# Editing a nanobody against an NTF2 family protein

The target is a nuclear transport factor 2 (NTF2) family protein from Actinomycetes.

Target sequence: MVSPSGEAVTEATFAEVQRVLVAYARAIDTKDWDLFTGLFDPDCAMTTALGTVNGAQALSRHMAVLHAPLDSSTHQITNIHVVEQQGGVTAHSYLDALLVRADHPRGPFFRVVGFYDDELRRAEHGMVIVNRRFTAIWREGNPAVLGAPDG

Starting nanobody, numbered sequentially along the chain: QVQLQESGGGLVMTGGSLRLSCAVSGRTDIVRVMAWFRQAPGKEREFVSGMYWETDVTYSADSVKDRFTISRDKTKNTVYLQMNSLKPEDTAVYYCAASREYLGFFGDDDDDFDYWGQGTQVTVSS

This is the structural model for those sequences.
Amino acid sequence: MVSPSGEAVTEATFAEVQRVLVAYARAIDTKDWDLFTGLFDPDCAMTTALGTVNGAQALSRHMAVLHAPLDSSTHQITNIHVVEQQGGVTAHSYLDALLVRADHPRGPFFRVVGFYDDELRRAEHGMVIVNRRFTAIWREGNPAVLGAPDG
Amino acid sequence: QVQLQESGGGLVMTGGSLRLSCAVSGRTDIVRVMAWFRQAPGKEREFVSGMYWETDVTYSADSVKDRFTISRDKTKNTVYLQMNSLKPEDTAVYYCAASREYLGFFGDDDDDFDYWGQGTQVTVSS
Repeated sequence: MVSPSGEAVTEATFAEVQRVLVAYARAIDTKDWDLFTGLFDPDCAMTTALGTVNGAQALSRHMAVLHAPLDSSTHQITNIHVVEQQGGVTAHSYLDALLVRADHPRGPFFRVVGFYDDELRRAEHGMVIVNRRFTAIWREGNPAVLGAPDG
Repeated sequence: QVQLQESGGGLVMTGGSLRLSCAVSGRTDIVRVMAWFRQAPGKEREFVSGMYWETDVTYSADSVKDRFTISRDKTKNTVYLQMNSLKPEDTAVYYCAASREYLGFFGDDDDDFDYWGQGTQVTVSS
């Protein structure tokens, strides 16, 4: 689990975090925005290099708009490392996301690879994400798969 | 297909405020991201602030995020840049830009934008 040199995390806490991250990927990949919204604190923040989206409703709406034109997507979240210290829960994980719009004339996919750094808390109906930072490492393909349908 | 017209530039004292406007016309239905860029003399054009058209999610360069706010009036197809606490280093020609693509999380490069206005000069004096 965790070496003696670091703070230990229980199997139960790890499983709680894993369930949230797996549900996150499933919510996006099935376009289940009610499930998505419920994984976040209502007053959450998600930060990228572009800036911060505040609030679970605003984040969910933004993600729904971005993903609406896609035929399919996969979000693979791996290498999950959980730390619980002084009552706080944090997680670091790897994201490999593949976004597909098969008939797009400039190419059928967009891929983004990076890291999530999450602050989480326990809420009445399970663990929720309070703050998320996404750090993009690499992107490739055609970002216009997320754009408006051409003409 | 999309035409952009900036206005509202001018001379302002250090510490002052100014609001730029960008009128968006033509095929406004294809616009996904709006942004402001600026170019100071002898420098490359740089990203200032952007906005996802449909969701109103905004983002800004670190150097201005506490002072500048992008917004829009949905009824007038107009985008604004509210600039507060202005400094001499904010002196530049400011450009409005539009993209047909959502750009994911990477919409701060001028190559990502398809349509541009002619620019409006902002001069901040001591």

Nothing here is measured in a lab: every structure and outcome is a computed prediction.

## Step 1: E101Y/G104P

Q: Does E101Y/G104P improve predicted binding?

A: Yes, and it becomes the incumbent, the design that later edits build on. In the binder's CDR3 loop, Y101 trades a salt bridge with target R106 for a hydrogen bond and extends its packing from A144 to R106 and P143. P104 rests against target L66 and L146, where glycine only grazed L146. Extra nonpolar contact and a stiffer loop may both help.

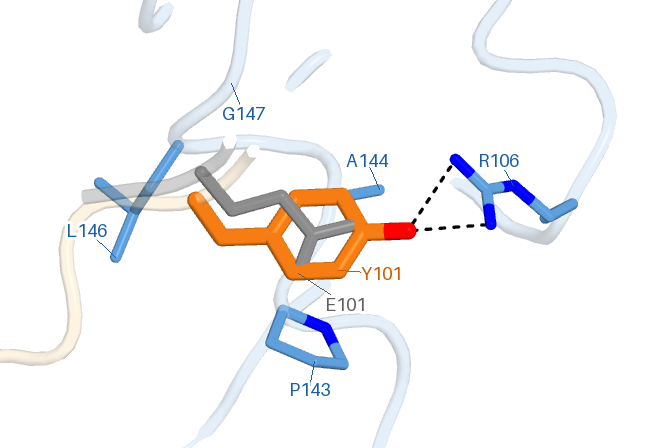
E101Y beside target R106, P143 and A144, with the old side chain gray, the new one orange and target residues blue. Throughout, dashed lines are the polar contacts of just the one model drawn; the description keeps to bonds found in a majority of the models.

## Step 2: Y101→E/Y102→N

Q: Does Y101→E/Y102→N lose predicted affinity?

A: No, it gains, and both edits carry forward. E101 restores the salt bridge with target R106. N102 gives up target V65 but still touches L66 and hydrogen-bonds to L146's backbone. A small polar residue may fit better here, though the pairing prevents assigning credit.

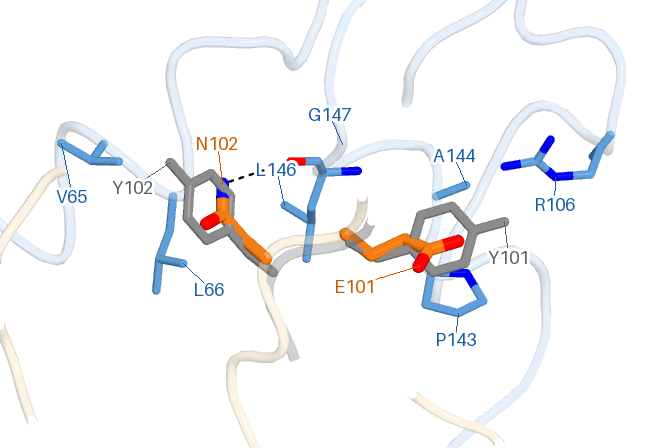
Y102→N and Y101→E near target L66, R106 and L146.

## Step 3: I30→M/Y52→T

Q: Is I30→M/Y52→T a predicted gain or loss for binding?

A: Seemingly a large loss, so the incumbent stays. The variant cannot be placed reliably on the target. Previously, CDR1's I30 only brushed target A148, while CDR2's Y52 lay against helix residues H62 and L66. Threonine may be too short to replace that ring.

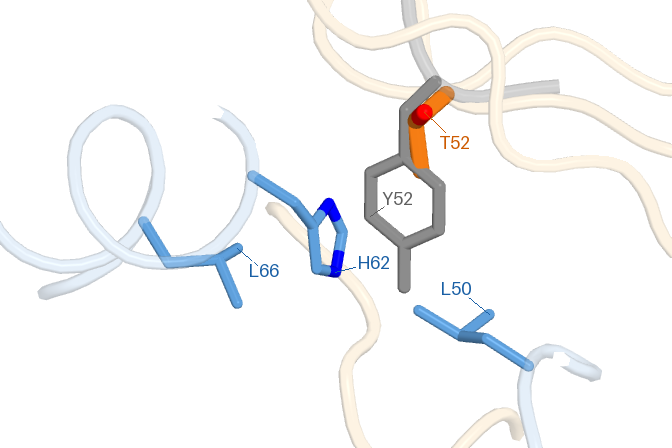
Y52→T with target L50, H62 and L66.

## Step 4: R32→W/F105→I

Q: Is R32→W/F105→I predicted to make the binder stickier?

A: No, likely far less sticky, and it is dropped. In the incumbent, CDR1's R32 touches target A148 and CDR3's F105 sits against T48, V112 and F134. Tryptophan might crowd the first site, or isoleucine underfill the second, but the new binding position is too uncertain to tell.

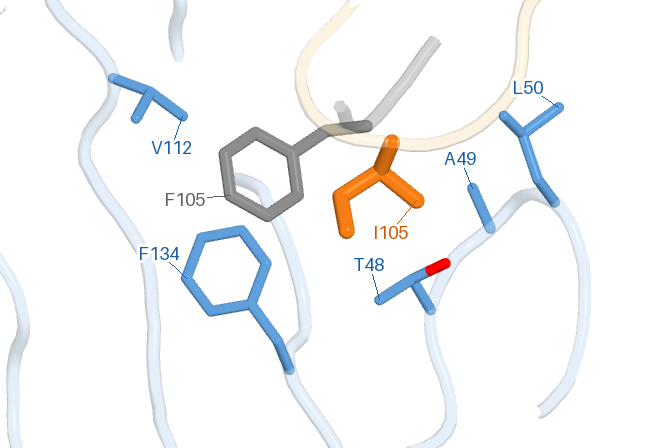
F105→I, overlaid on the earlier design's pose, near target T48, V112 and F134.

## Step 5: E101→Y/L103→I

Q: Does E101→Y/L103→I improve predicted binding?

A: Yes, giving a new incumbent. Y101 forfeits the salt bridge with target R106 but adds L146 to its contacts with P143 and A144, a nonpolar patch suited to a ring. I103 skims target R139, where leucine had no lasting contact. Both tyrosine and glutamate at 101 have now accompanied gains, so their merits may depend on their neighbors.

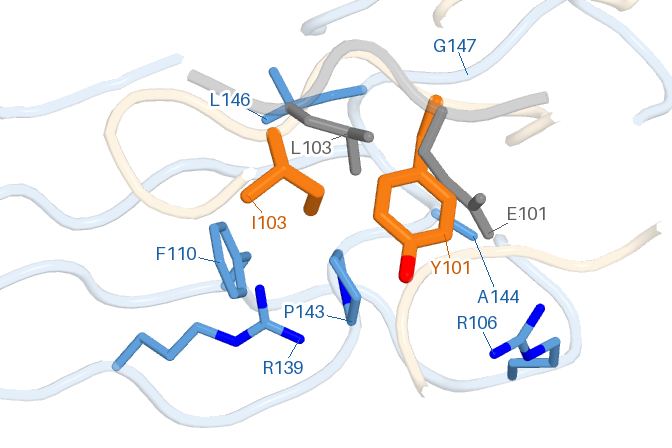
E101→Y and L103→I near target R139, P143, A144 and L146.

## Step 6: N102→Y/G107→P

Q: Does N102→Y/G107→P lose predicted affinity?

A: Yes, a great deal, and the incumbent stands. Y102 keeps the backbone hydrogen bond with target L146 and adds V65 to its packing on L66. Binder position 107 barely reaches target L50 either way. These contacts do not explain the loss; the bulky ring or rigid proline might strain CDR3.

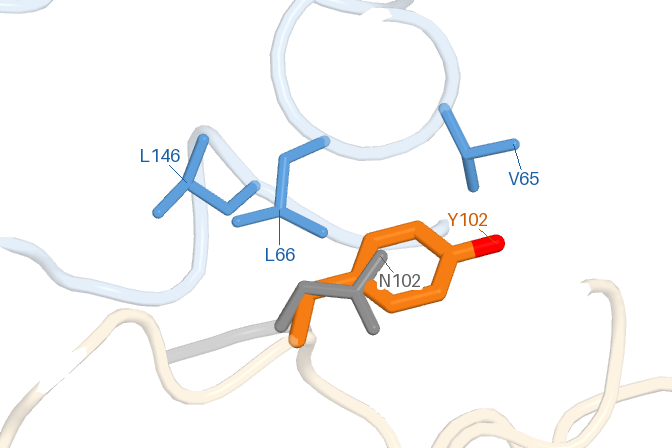
N102→Y beside target V65, L66 and L146.

## Step 7: Y59→N/F105→W

Q: Is Y59→N/F105→W a predicted gain or loss for binding?

A: Seemingly a loss, so neither edit is kept. CDR2's N59 retains tyrosine's contact with target L50, adding G51 and a hydrogen bond to A49's backbone. W105 keeps target T48 and F134 and reaches M63, but loses M46 and V112. The new contacts may not repay the lost hydrophobic packing.

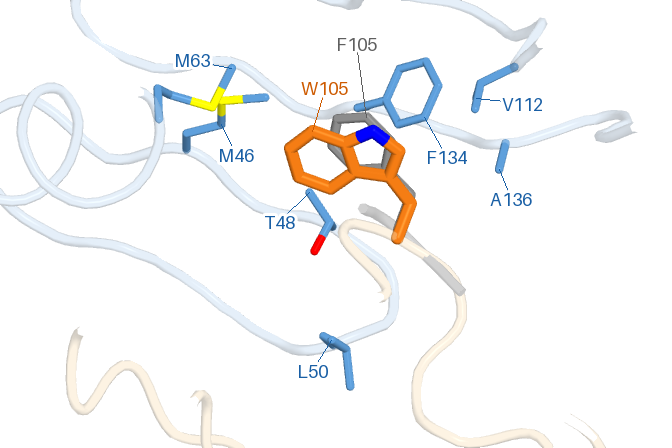
F105→W among target M46, T48, M63, V112 and F134.

## Step 8: Y52→H/N102→H

Q: Is Y52→H/N102→H predicted to make the binder stickier?

A: No, likely much less sticky, and it is set aside. Binder H52 still meets target H62 but loses L66. Binder H102 keeps L66 and the backbone bond to target L146, and now also packs against L146. The smaller, more polar ring at 52 is a plausible cause, although it is not tested alone.

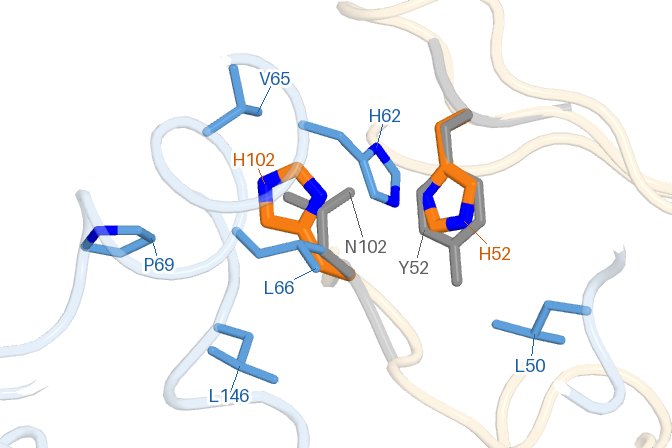
N102→H and Y52→H near target H62, L66 and L146.

## Step 9: Y59→N/N102→Y

Q: Does Y59→N/N102→Y improve predicted binding?

A: No, it makes it far worse, leaving the incumbent in place. N59 again bonds to target A49's backbone. Y102 spreads across target V65, L66 and L146 but loses the backbone hydrogen bond with L146, and binder E54 loses its bond to target R61. Added packing may be poor compensation for those bonds.

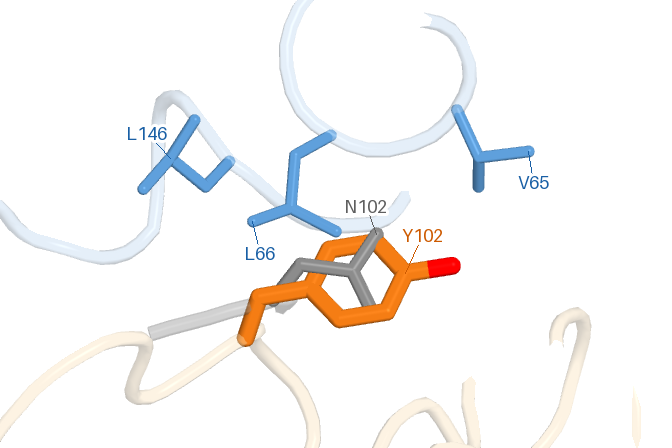
N102→Y with target V65, L66 and L146.

## Step 10: R32→Y/Y101→P

Q: Does R32→Y/Y101→P lose predicted affinity?

A: Yes, heavily, and it is discarded. No dependable binding position emerges. The edits replace R32, which touches target A148, and the ring covering target P143, A144 and L146. Proline may also bend CDR3 just before N102's backbone bond, but either edit could be responsible.

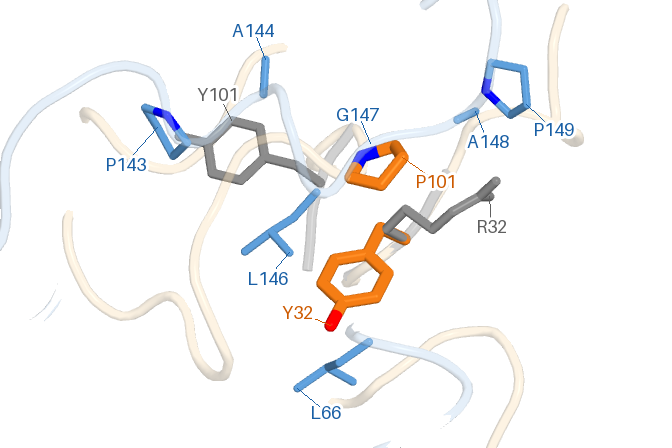
Y101→P and R32→Y, overlaid on the earlier design's pose, near target P143, A144, L146 and A148.

## Step 11: Y59→N/N102→Y/F105→W

Q: Is Y59→N/N102→Y/F105→W a predicted gain or loss for binding?

A: Seemingly a large loss, and the incumbent remains. N59 behaves as before, but Y102 lacks the backbone bond with target L146, P104 slips off L146, and W105 makes only glancing contacts. This variant differs from step 7's milder loss only by N102→Y, suggesting that tyrosine there unsettles the loop in this setting.

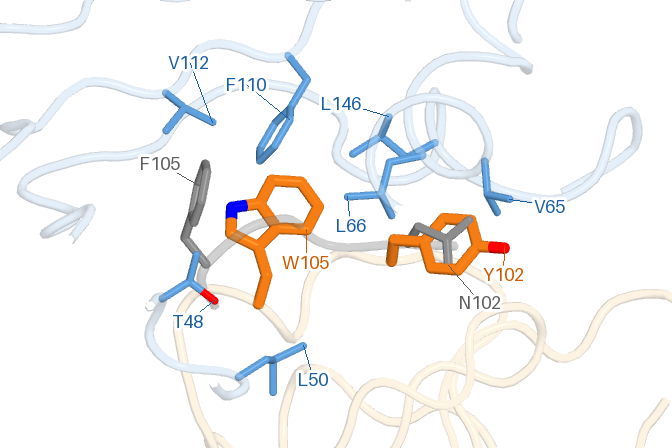
F105→W and N102→Y near target T48, L66, V112 and L146.

## Step 12: D56→G/R100→E/F105→W

Q: Is D56→G/R100→E/F105→W predicted to make the binder stickier?

A: Yes, likely stickier, and all three edits enter the incumbent. In CDR3, R100 placed a positive charge near target R106, whereas E100 forms a salt bridge with it. W105 exchanges target V112 for M63 while keeping T48, F134 and, unlike in step 7, M46. CDR2 position 56 has no persistent target contact before or after. Turning repulsion into attraction is a plausible reason for the gain, though no edit is isolated.

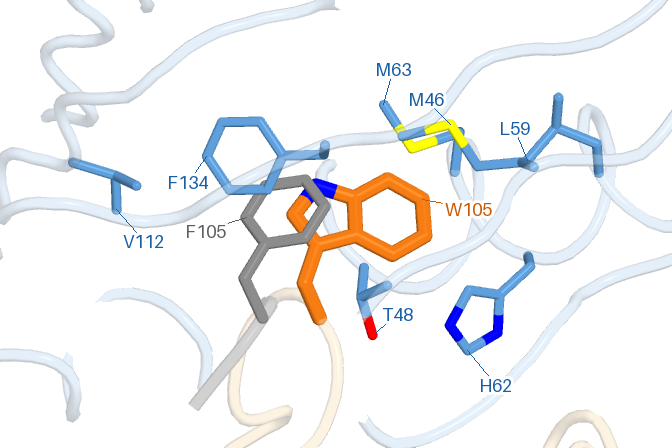
F105→W among target M46, T48, M63 and F134.

## Step 13: I103→V/F106→T

Q: Does I103→V/F106→T improve predicted binding?

A: No, it makes it far worse and is not adopted. Binder F106 covers target T48, L50 and G51, whereas threonine holds no stable contact, and binder D108 also loses L50. Position 103 merely shifts from grazing target R139 to grazing L50. Removing the phenyl ring is the likelier cause.

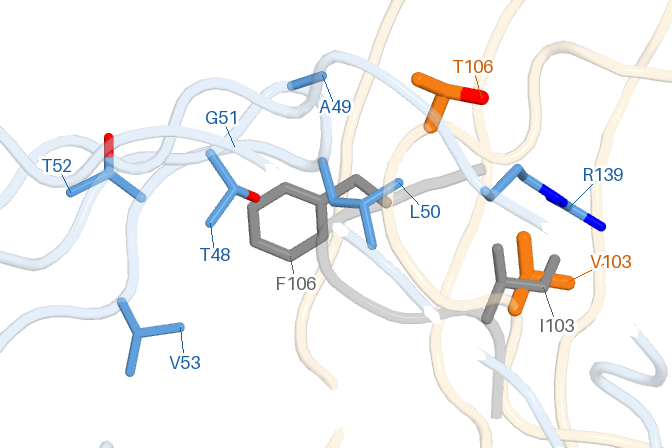
F106→T and I103→V near target T48, L50, G51 and R139.

## Step 14: Y52→H/N102→F

Q: Does Y52→H/N102→F lose predicted affinity?

A: Yes, sharply, so the incumbent holds. The binder shifts on the target. H52 swaps target L66 for V65, while F102 packs against target L50, H62 and L66 without the backbone bond to L146. E100's salt bridge breaks, and P104 leaves target F110 and L146. The ring at 102 may push CDR3 into a poorer arrangement, despite some new contacts.

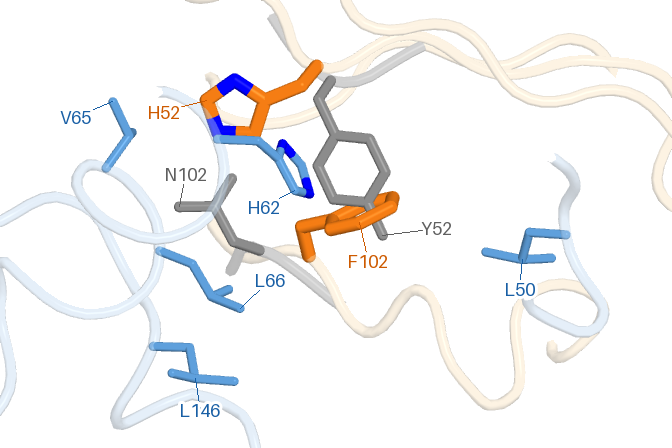
N102→F and Y52→H near target L50, H62, L66 and L146.

## Step 15: Y52→P/P104→E

Q: Is Y52→P/P104→E a predicted gain or loss for binding?

A: Seemingly a large loss, and it is rejected. The variant has no trustworthy placement. The edits remove the ring lying on target H62 and L66 and put a charge where proline met hydrophobic target F110 and L146. Either could disrupt the interface.

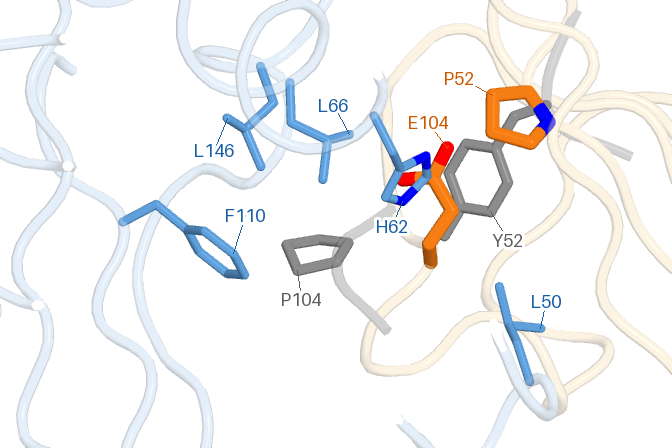
P104→E and Y52→P near target H62, L66, F110 and L146.

## The resulting design

The best design comes from step 12, with a confidently modelled interface and far better predicted binding than the start. It carries D56→G/R100→E/E101→Y/Y102→N/L103→I/G104→P/F105→W.

Final sequence: QVQLQESGGGLVMTGGSLRLSCAVSGRTDIVRVMAWFRQAPGKEREFVSGMYWETGVTYSADSVKDRFTISRDKTKNTVYLQMNSLKPEDTAVYYCAASEYNIPWFGDDDDDFDYWGQGTQVTVSS

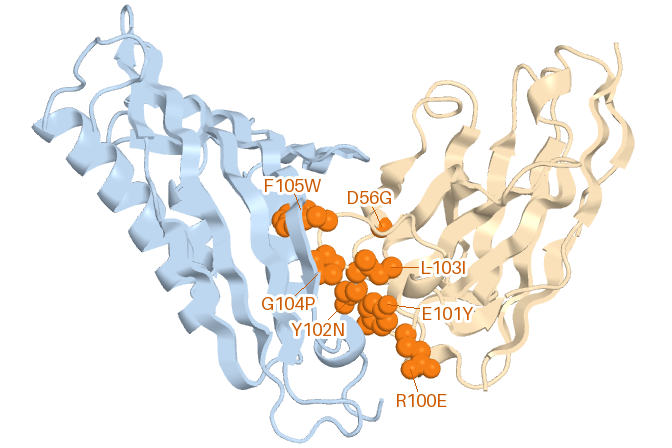
The final complex, with the target pale blue, the binder pale orange and side chains that differ from the start as orange spheres.

## What this target wants

The predictions favor a CDR3 that lays nonpolar side chains on the target: Y101 on P143, A144 and L146, P104 on F110 and L146, and F106 on T48, L50 and G51. Position 105 suits an aromatic against target T48 and F134, though tryptophan is not shown to beat phenylalanine. Small, polar N102 preserves a backbone bond with target L146, and acidic E100 and D112 pair with target R106 and R139.

In CDR2, the favored design keeps Y52 on target H62 and L66, T55 hydrogen-bonded to H62, and Y59 on L50. In CDR1, it keeps I30 and R32 against target A148.

The predictions disfavor shrinking the aromatics at binder positions 52, 59, 105 and 106, putting rings at 32 or back at 102, placing proline at 101 or 107, and adding charge at 104. Because the edits come in combinations, most of these preferences remain inferences.